Side-chain swaps in an antibody against a methyltransferase DNA-binding domain

The target was a protein from Gammaproteobacteria containing a methylated-DNA-[protein]-cysteine S-methyltransferase DNA-binding domain. The binder was an antibody Fv.

Target sequence: MALIQTFNRKDVGKLNKRERIWQAVSRIPRGKVATYGQVARLAGLPGYARYVGYTMKMLPSGSKMPWFRVVNSQGQLSFPKHSEQYRAQQEKLEAEGVVFSEGKFCLQAYQWVID

Starting design: VH: QVQLQQSGPRLVRPSQTLSLTCAISGDSVTNDEDGWSWIRQSPSRGLEWLGRTIYINGWHNDYAVSVKSRITVNPDTSRNQFTLQLNSVTPEDTALYYCARSKLPGKGFDIWGQGTLVTVSS VL: QSALTQPASVSGSPGQSITISCTGTSSDIGRYNYVSWYQQHPDKAPKVLLYEVSKRPSGVSSRFSGSKSGNTASLTISGLQAEDQADYHCSSTAGNMTIVFGGGTKLTVL

Structure prediction before any mutation:
Amino acid sequence: MALIQTFNRKDVGKLNKRERIWQAVSRIPRGKVATYGQVARLAGLPGYARYVGYTMKMLPSGSKMPWFRVVNSQGQLSFPKHSEQYRAQQEKLEAEGVVFSEGKFCLQAYQWVID
Amino acid sequence: QVQLQQSGPRLVRPSQTLSLTCAISGDSVTNDEDGWSWIRQSPSRGLEWLGRTIYINGWHNDYAVSVKSRITVNPDTSRNQFTLQLNSVTPEDTALYYCARSKLPGKGFDIWGQGTLVTVSS
Amino acid sequence: QSALTQPASVSGSPGQSITISCTGTSSDIGRYNYVSWYQQHPDKAPKVLLYEVSKRPSGVSSRFSGSKSGNTASLTISGLQAEDQADYHCSSTAGNMTIVFGGGTKLTVL
């Protein structure tokens, strides 16, 4: 009984919301970024930008998913500026050619243009 | 001050549905910085997280694998509360049940209800 | 059986330091930095001591500290006091955004 219900729930939409978000993030190319709202739309979840942020915080330490390519719509990183996470994200983006000035970068220059 | 007040029956017969309510004061069940969980405690299994509801761009629920087929956590915005429904109970479900708030994500459970001891017995 | 392993009991004398271990797997403690610790006195609800491995909420004594290495998290209580006698529980985020607890450790202050 329980196993049948579990399988039926997992068949709806094939992927759950979290899996769709992570799949969308994995598609962001090297040297490009996407906003939380853009990731939400790619995952088929328009309007879910805050939920995307929540699911990104649940990634394991050392994940190879390009979590660092997800940024806010102001061209800024969402972690506190003095945090290890902020430094790690900035360093990874700089290694891919993103240029920061006064804690910001030009979103128009680096934002992934889809299709 | 955020407080959680539990209510519900203390005796449930096997095969019935256990239903508990957690009323929230000082916070909102729709606060998108908070998660609303049910946790139970028994001598044999210790603390066991059962499930959670959160409101971030709509409602999202997550459940422990062990109870996933039998559990529902329902928010009630109009009464500012959330409920536990656990179907098809057995004596193994006898436990002290807590509701708890967590700050999202992963900041632990900082506010707990008073606890409700539920006995499942004929 | 609990998903995280803690010693069933630990004892110490006032003024000593003690450490309680919490061992999980690469799917929980080894995967996430969302480890929390709780103190529970008899007939009371648990009270959070630490979150995110080592962070203390406001009002929690600096005598409580936490760390993690691999699949094992540790709670250290320095300057042990009589009121520290309680049960201690660890928790971790696990896969699919779930939460798992340890079996609990009874601390006796002698």

The site on the target comprised helical residues K17, R18, W22, A49, R50, Y51, Y54, T55, K57 and M58, with loop residues G47, Y48, L59, P60 and S61. It mixed positive charges with aromatic and other nonpolar surface.

Binder residues carry H: for the heavy chain or L: for the light chain, and unprefixed residues belong to the target. Numbering is sequential along each chain, not by an antibody scheme. All structures and binding outcomes here were computed, not measured. Each variant was compared with the best design so far, called the working design.

With H:D32G/H:H60F/L:N33D engineered into the starting design, the target was predicted to find it a far looser partner. H:D32 had formed a salt bridge with target R50, H:H60 had rested against K17, Y48 and Y51, and L:N33 had only grazed S61. The variant could not be placed reliably on the target, so its contacts were unknown. Losing the charge pair may have hurt, but three simultaneous swaps left the cause open.

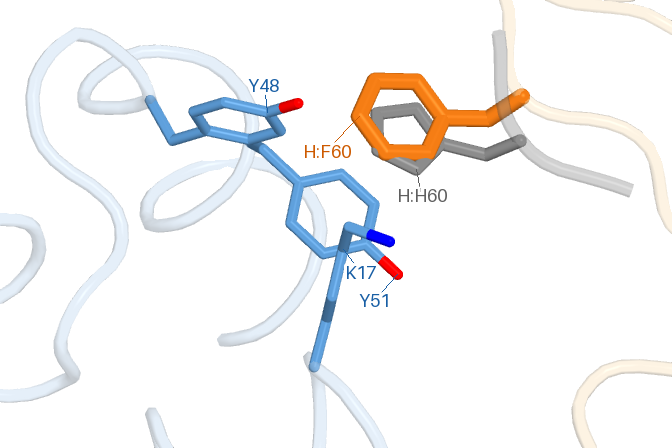
The H:H60F swap, with the old side chain in gray, the new one in orange, and target K17, Y48 and Y51 in blue. These views use one predicted model apiece and draw its polar contacts as dashes; only those that persist from model to model count as bonds in the text.

According to the prediction, the H:N57G variant bound far worse than the working design. In the CDR-H2 loop, H:N57 had hydrogen-bonded to the backbone of target G47, R50 and Y51 and lain against Y48. No trustworthy complex emerged with glycine, which has no side chain and makes loops more flexible, so the swap probably removed an anchor.

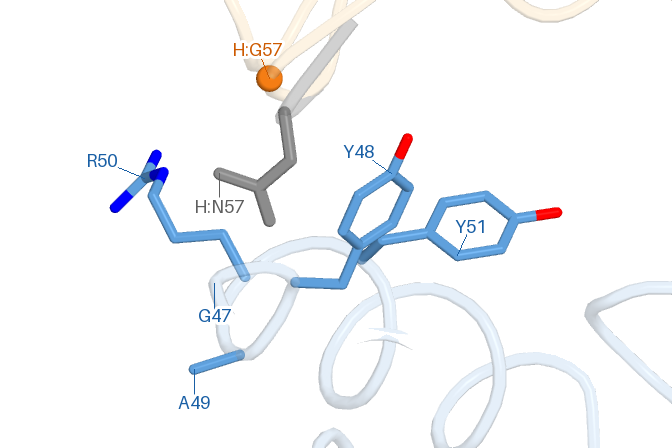
H:N57G overlaid on the earlier design's pose, beside target G47 through Y51.

H:I54F was flagged for a predicted gain in affinity, and this variant became the working design. This CDR-H2 position pressed against target Y54 both before and after the swap. Since the partner was unchanged, the likely explanation was fit: a flat phenyl ring can cover a tyrosine more fully than branched isoleucine can.

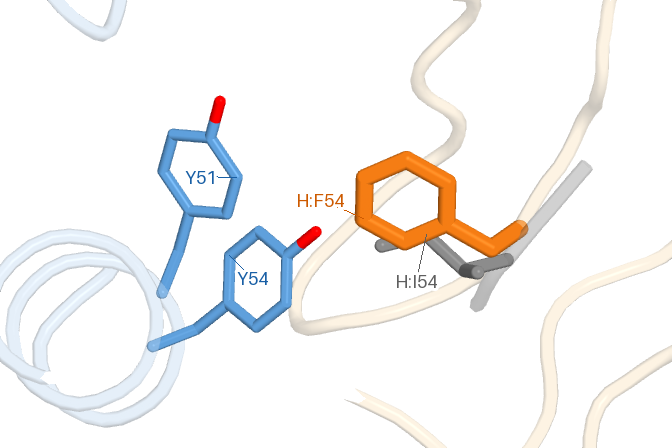
H:I54F beside target Y51 and Y54.

H:F54W was worth a look because it severely impaired modelled binding. Phenylalanine had sat against target Y54, whereas the tryptophan variant had no dependable placement. The double ring may have been too large or awkwardly shaped for the space, and H:F54 stayed.

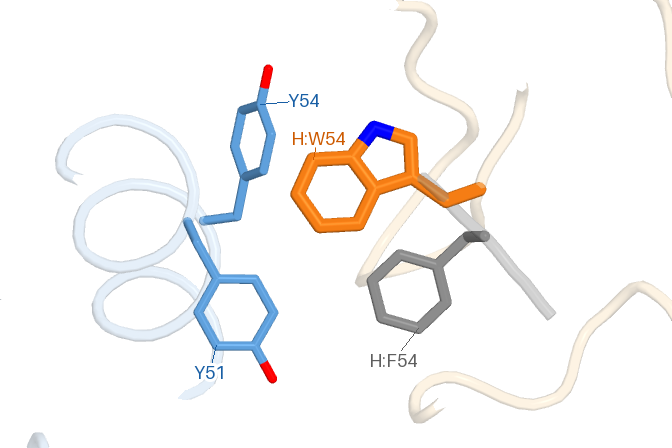
H:F54W beside target Y51 and Y54.

Given H:H60F alone, predicted binding dropped steeply. In the working design this CDR-H2 histidine touched target K17 and Y51, and no reliable contacts could be assigned to its replacement. Phenylalanine is also a ring, so histidine's polarity or smaller size probably mattered. This swap could have accounted for the first variant's loss, although that did not clear the other two.

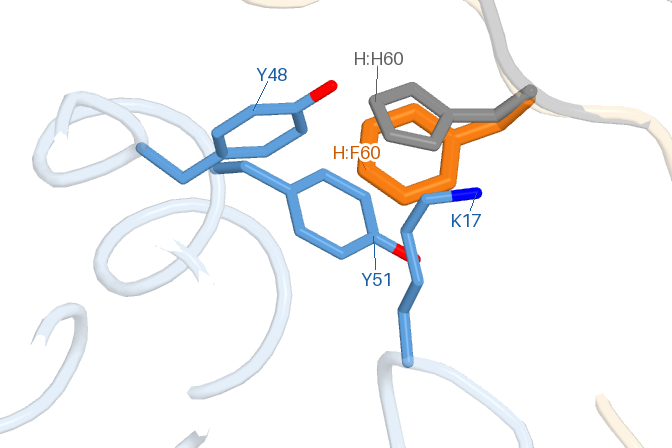
H:H60F overlaid on the earlier design's pose, near target K17, Y48 and Y51.

Once H:N57D was built in, the target was expected to find the binder a tighter partner, and the swap was kept. Asparagine had hydrogen-bonded to the backbone of target G47, A49, R50 and Y51. Aspartate retained the bonds to A49, R50 and Y51 while nestling against G47, Y48 and R50. A carboxylate is a strong acceptor for backbone NH groups, and its charge plausibly suited the neighbouring R50.

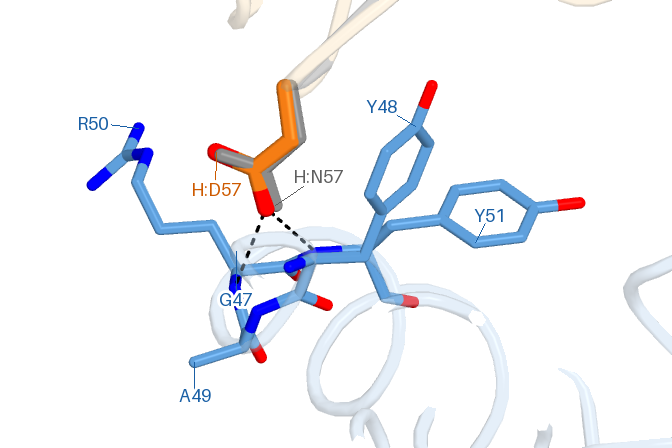
H:N57D beside target G47 through Y51.

By the prediction, the H:D32W/L:R31G variant bound better than the working design, which it replaced. In CDR-H1, H:W32 lay against target R50 but gave up the aspartate's salt bridge. In CDR-L1, L:G31 lost the arginine's contact with target P60 and kept the backbone-to-backbone hydrogen bond with S61. These contacts did not explain the gain. Removing a positive charge near a basic target may have helped, but neither swap was tested alone.

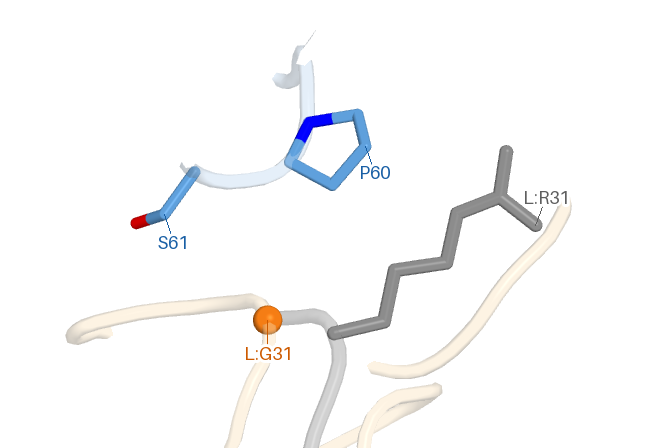
L:R31G beside target P60 and S61.

H:E33F/L:M97D raised a flag for a large predicted loss of affinity and was set aside. H:E33, in CDR-H1, had made no consistent contact, while L:M97, in CDR-L3, had fitted among target R18, Y54, T55 and M58. The variant yielded no credible complex. Even with R18 nearby, burying a short, charged aspartate against that largely nonpolar patch would probably be costly.

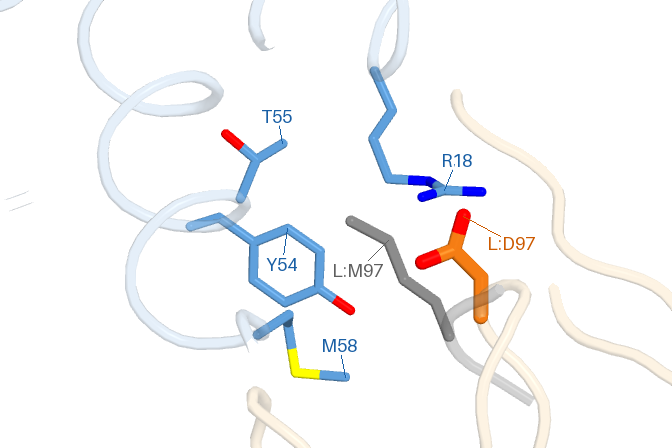
L:M97D overlaid on the earlier design's pose, near target R18, Y54, T55 and M58.

H:W32D/H:E33F/L:M97W deserved attention because it improved computed binding, and all three swaps were carried forward. The restored H:D32 regained its salt bridge with target R50, and H:F33 reached Y54, where glutamate had made no steady contact. L:W97 kept methionine's partners and added a hydrogen bond to the backbone of target M58.

Elsewhere, H:D57 gained a salt bridge with target R50, and L:Y32 now touched M58 and bonded to its backbone. H:P105 lost contact with M58, and L:N96 lost a hydrogen bond to R18. No single swap could be credited, but the presence of H:E33F here suggested that L:M97D had been the previous variant's main problem.

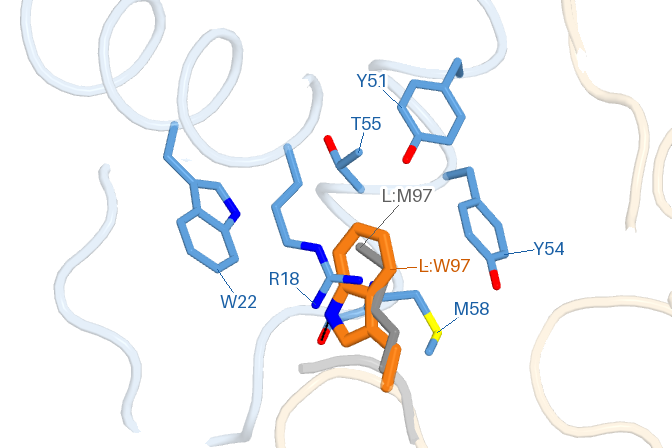
L:M97W among target R18, W22, Y51, Y54, T55 and M58.

With H:D57G, modelled binding fell, so the aspartate stayed. It had supplied hydrogen bonds to the backbone of target A49, R50 and Y51, plus the R50 salt bridge, whereas glycine merely brushed G47 and Y48. L:Y32 also lost contact with target L59, and a new hydrogen bond from H:H60 to K17 evidently did not compensate. Glycine had now fared worse here than both asparagine and aspartate.

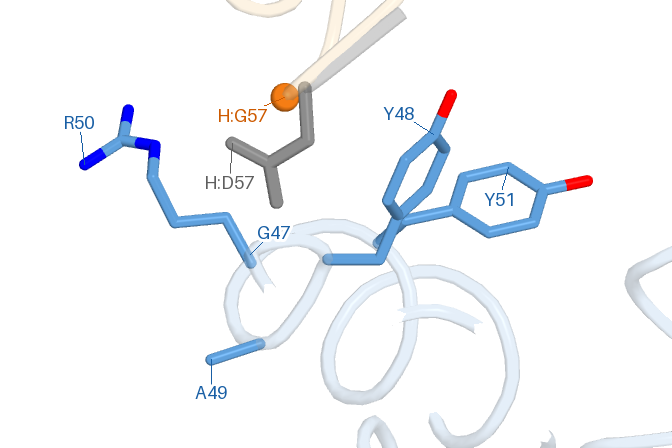
H:D57G beside target G47 through Y51.

When H:D57N was introduced, the target was predicted to find an essentially unchanged partner, and the working design stood. Asparagine lost the salt bridge but hydrogen-bonded to the backbone of target G47, R50 and Y51. Aspartate's earlier advantage therefore seemed to depend on the surrounding design. The more consistent need appeared to be a short polar side chain that could grip this backbone.

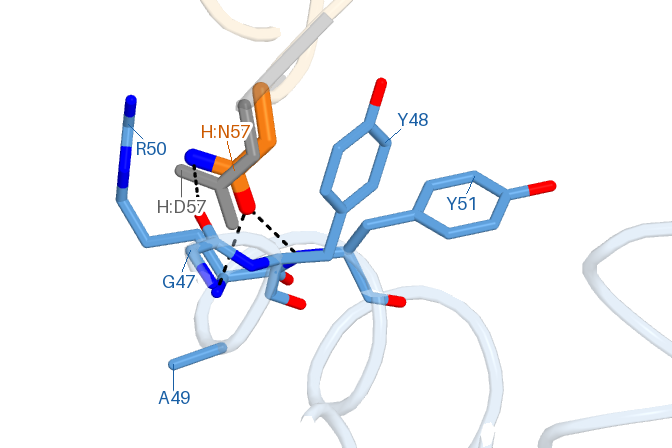
H:D57N beside target G47 through Y51.

The H:F54Y variant was computed to bind about as well as the working design and was not adopted. Phenylalanine had touched target Y51 and Y54. Tyrosine kept only Y54, while L:W97 picked up Y51. The hydroxyl brought no evident benefit, consistent with a position that mainly suited a single aromatic ring.

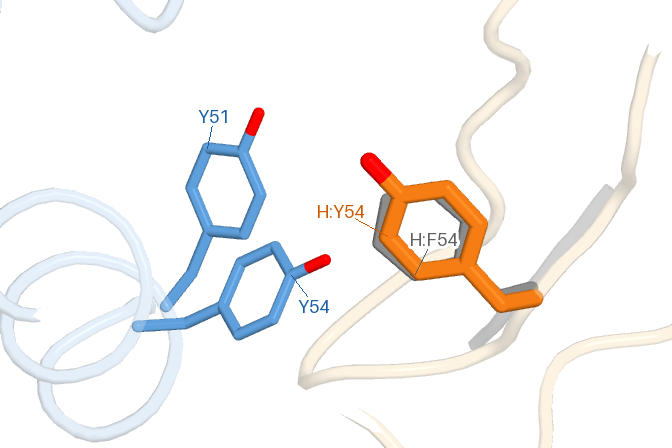
H:F54Y beside target Y51 and Y54.

The flag on H:F54I/L:G31N/L:W97G was for a large loss of predicted affinity, and the variant was dropped. H:I54 made no stable contact in place of the ring's hold on target Y51 and Y54. L:G97 only skimmed R18 and M58, leaving most of tryptophan's patch. L:N31 preserved the bonds to target S61 and added contact with P60. Farther off, L:T93 met M58, but H:D57 lost its backbone bond to Y48 and H:P105 left Y54. Removing two aromatic side chains was the likeliest cause, though their shares could not be separated.

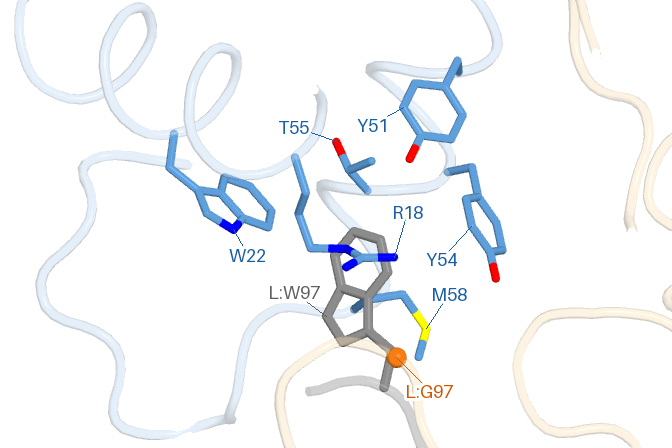
L:W97G among target R18, W22, Y51, Y54, T55 and M58.

H:R52F/L:G30N/L:Y34W merited a look because it greatly weakened predicted binding, and it was not kept. H:R52, in CDR-H2, had lightly touched target Y54 and M58, and phenylalanine found no lasting partner. In CDR-L1, L:N30 lost glycine's backbone hydrogen bond to S61. L:W34 leaned on K57 and M58 but lacked tyrosine's bond to the K57 backbone. Although L:W97 gained target W22, H:P105 lost K57 and L:Y32 stopped packing against M58 and L59. Added bulk may have displaced CDR-L1, but the heavy-chain swap could also have contributed.

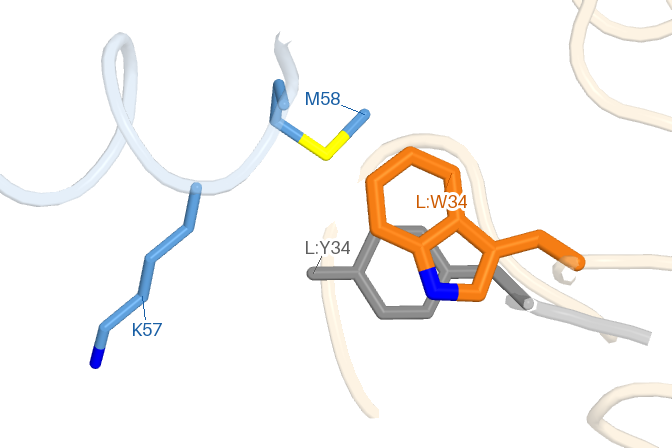
L:Y34W beside target K57 and M58.

The best design overall was the one produced by H:W32D/H:E33F/L:M97W. It differed from the start by H:E33F/H:I54F/H:N57D/L:R31G/L:M97W and was predicted to bind far better, with a confidently modelled interface.

Final design: VH: QVQLQQSGPRLVRPSQTLSLTCAISGDSVTNDFDGWSWIRQSPSRGLEWLGRTFYIDGWHNDYAVSVKSRITVNPDTSRNQFTLQLNSVTPEDTALYYCARSKLPGKGFDIWGQGTLVTVSS VL: QSALTQPASVSGSPGQSITISCTGTSSDIGGYNYVSWYQQHPDKAPKVLLYEVSKRPSGVSSRFSGSKSGNTASLTISGLQAEDQADYHCSSTAGNWTIVFGGGTKLTVL

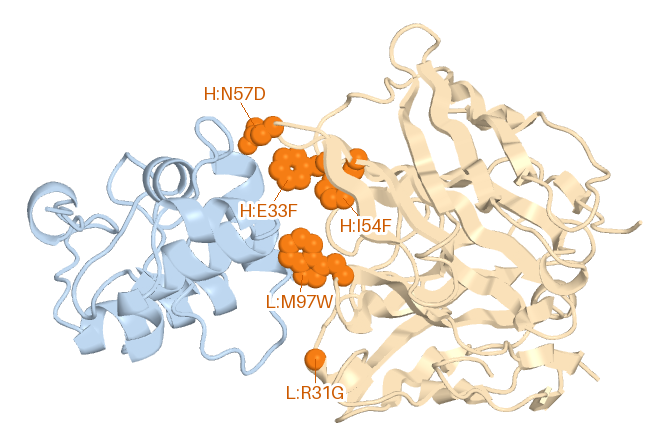
The whole final complex, with the target in pale blue, the binder in pale orange, and side chains that differ from the start as orange spheres.

Against this target, the predictions favored a polar anchor beside a cluster of aromatic rings. The clearest evidence, from single swaps, supported aspartate or asparagine at H:57 to hold the target backbone from G47 to Y51, phenylalanine or tyrosine at H:54 against target Y54, and histidine at H:60 near K17 and Y51. Combined swaps gave less direct support for tryptophan at L:97 over R18, Y54, T55 and M58, and for phenylalanine at H:33. The best design also paired H:D32 with R50, although tryptophan there had appeared in an improved variant, and it used L:G30, L:G31, L:Y32 and L:Y34 to hydrogen-bond along target K57 to S61.

The predictions disfavored glycine at H:57, phenylalanine at H:60, and tryptophan or a return to isoleucine at H:54. More tentatively, they argued against aspartate or glycine at L:97 and against extra bulk at L:30 and L:34. They favored rings sized to the nonpolar surface around target Y54 and M58, with the hydrogen bonds on either side preserved.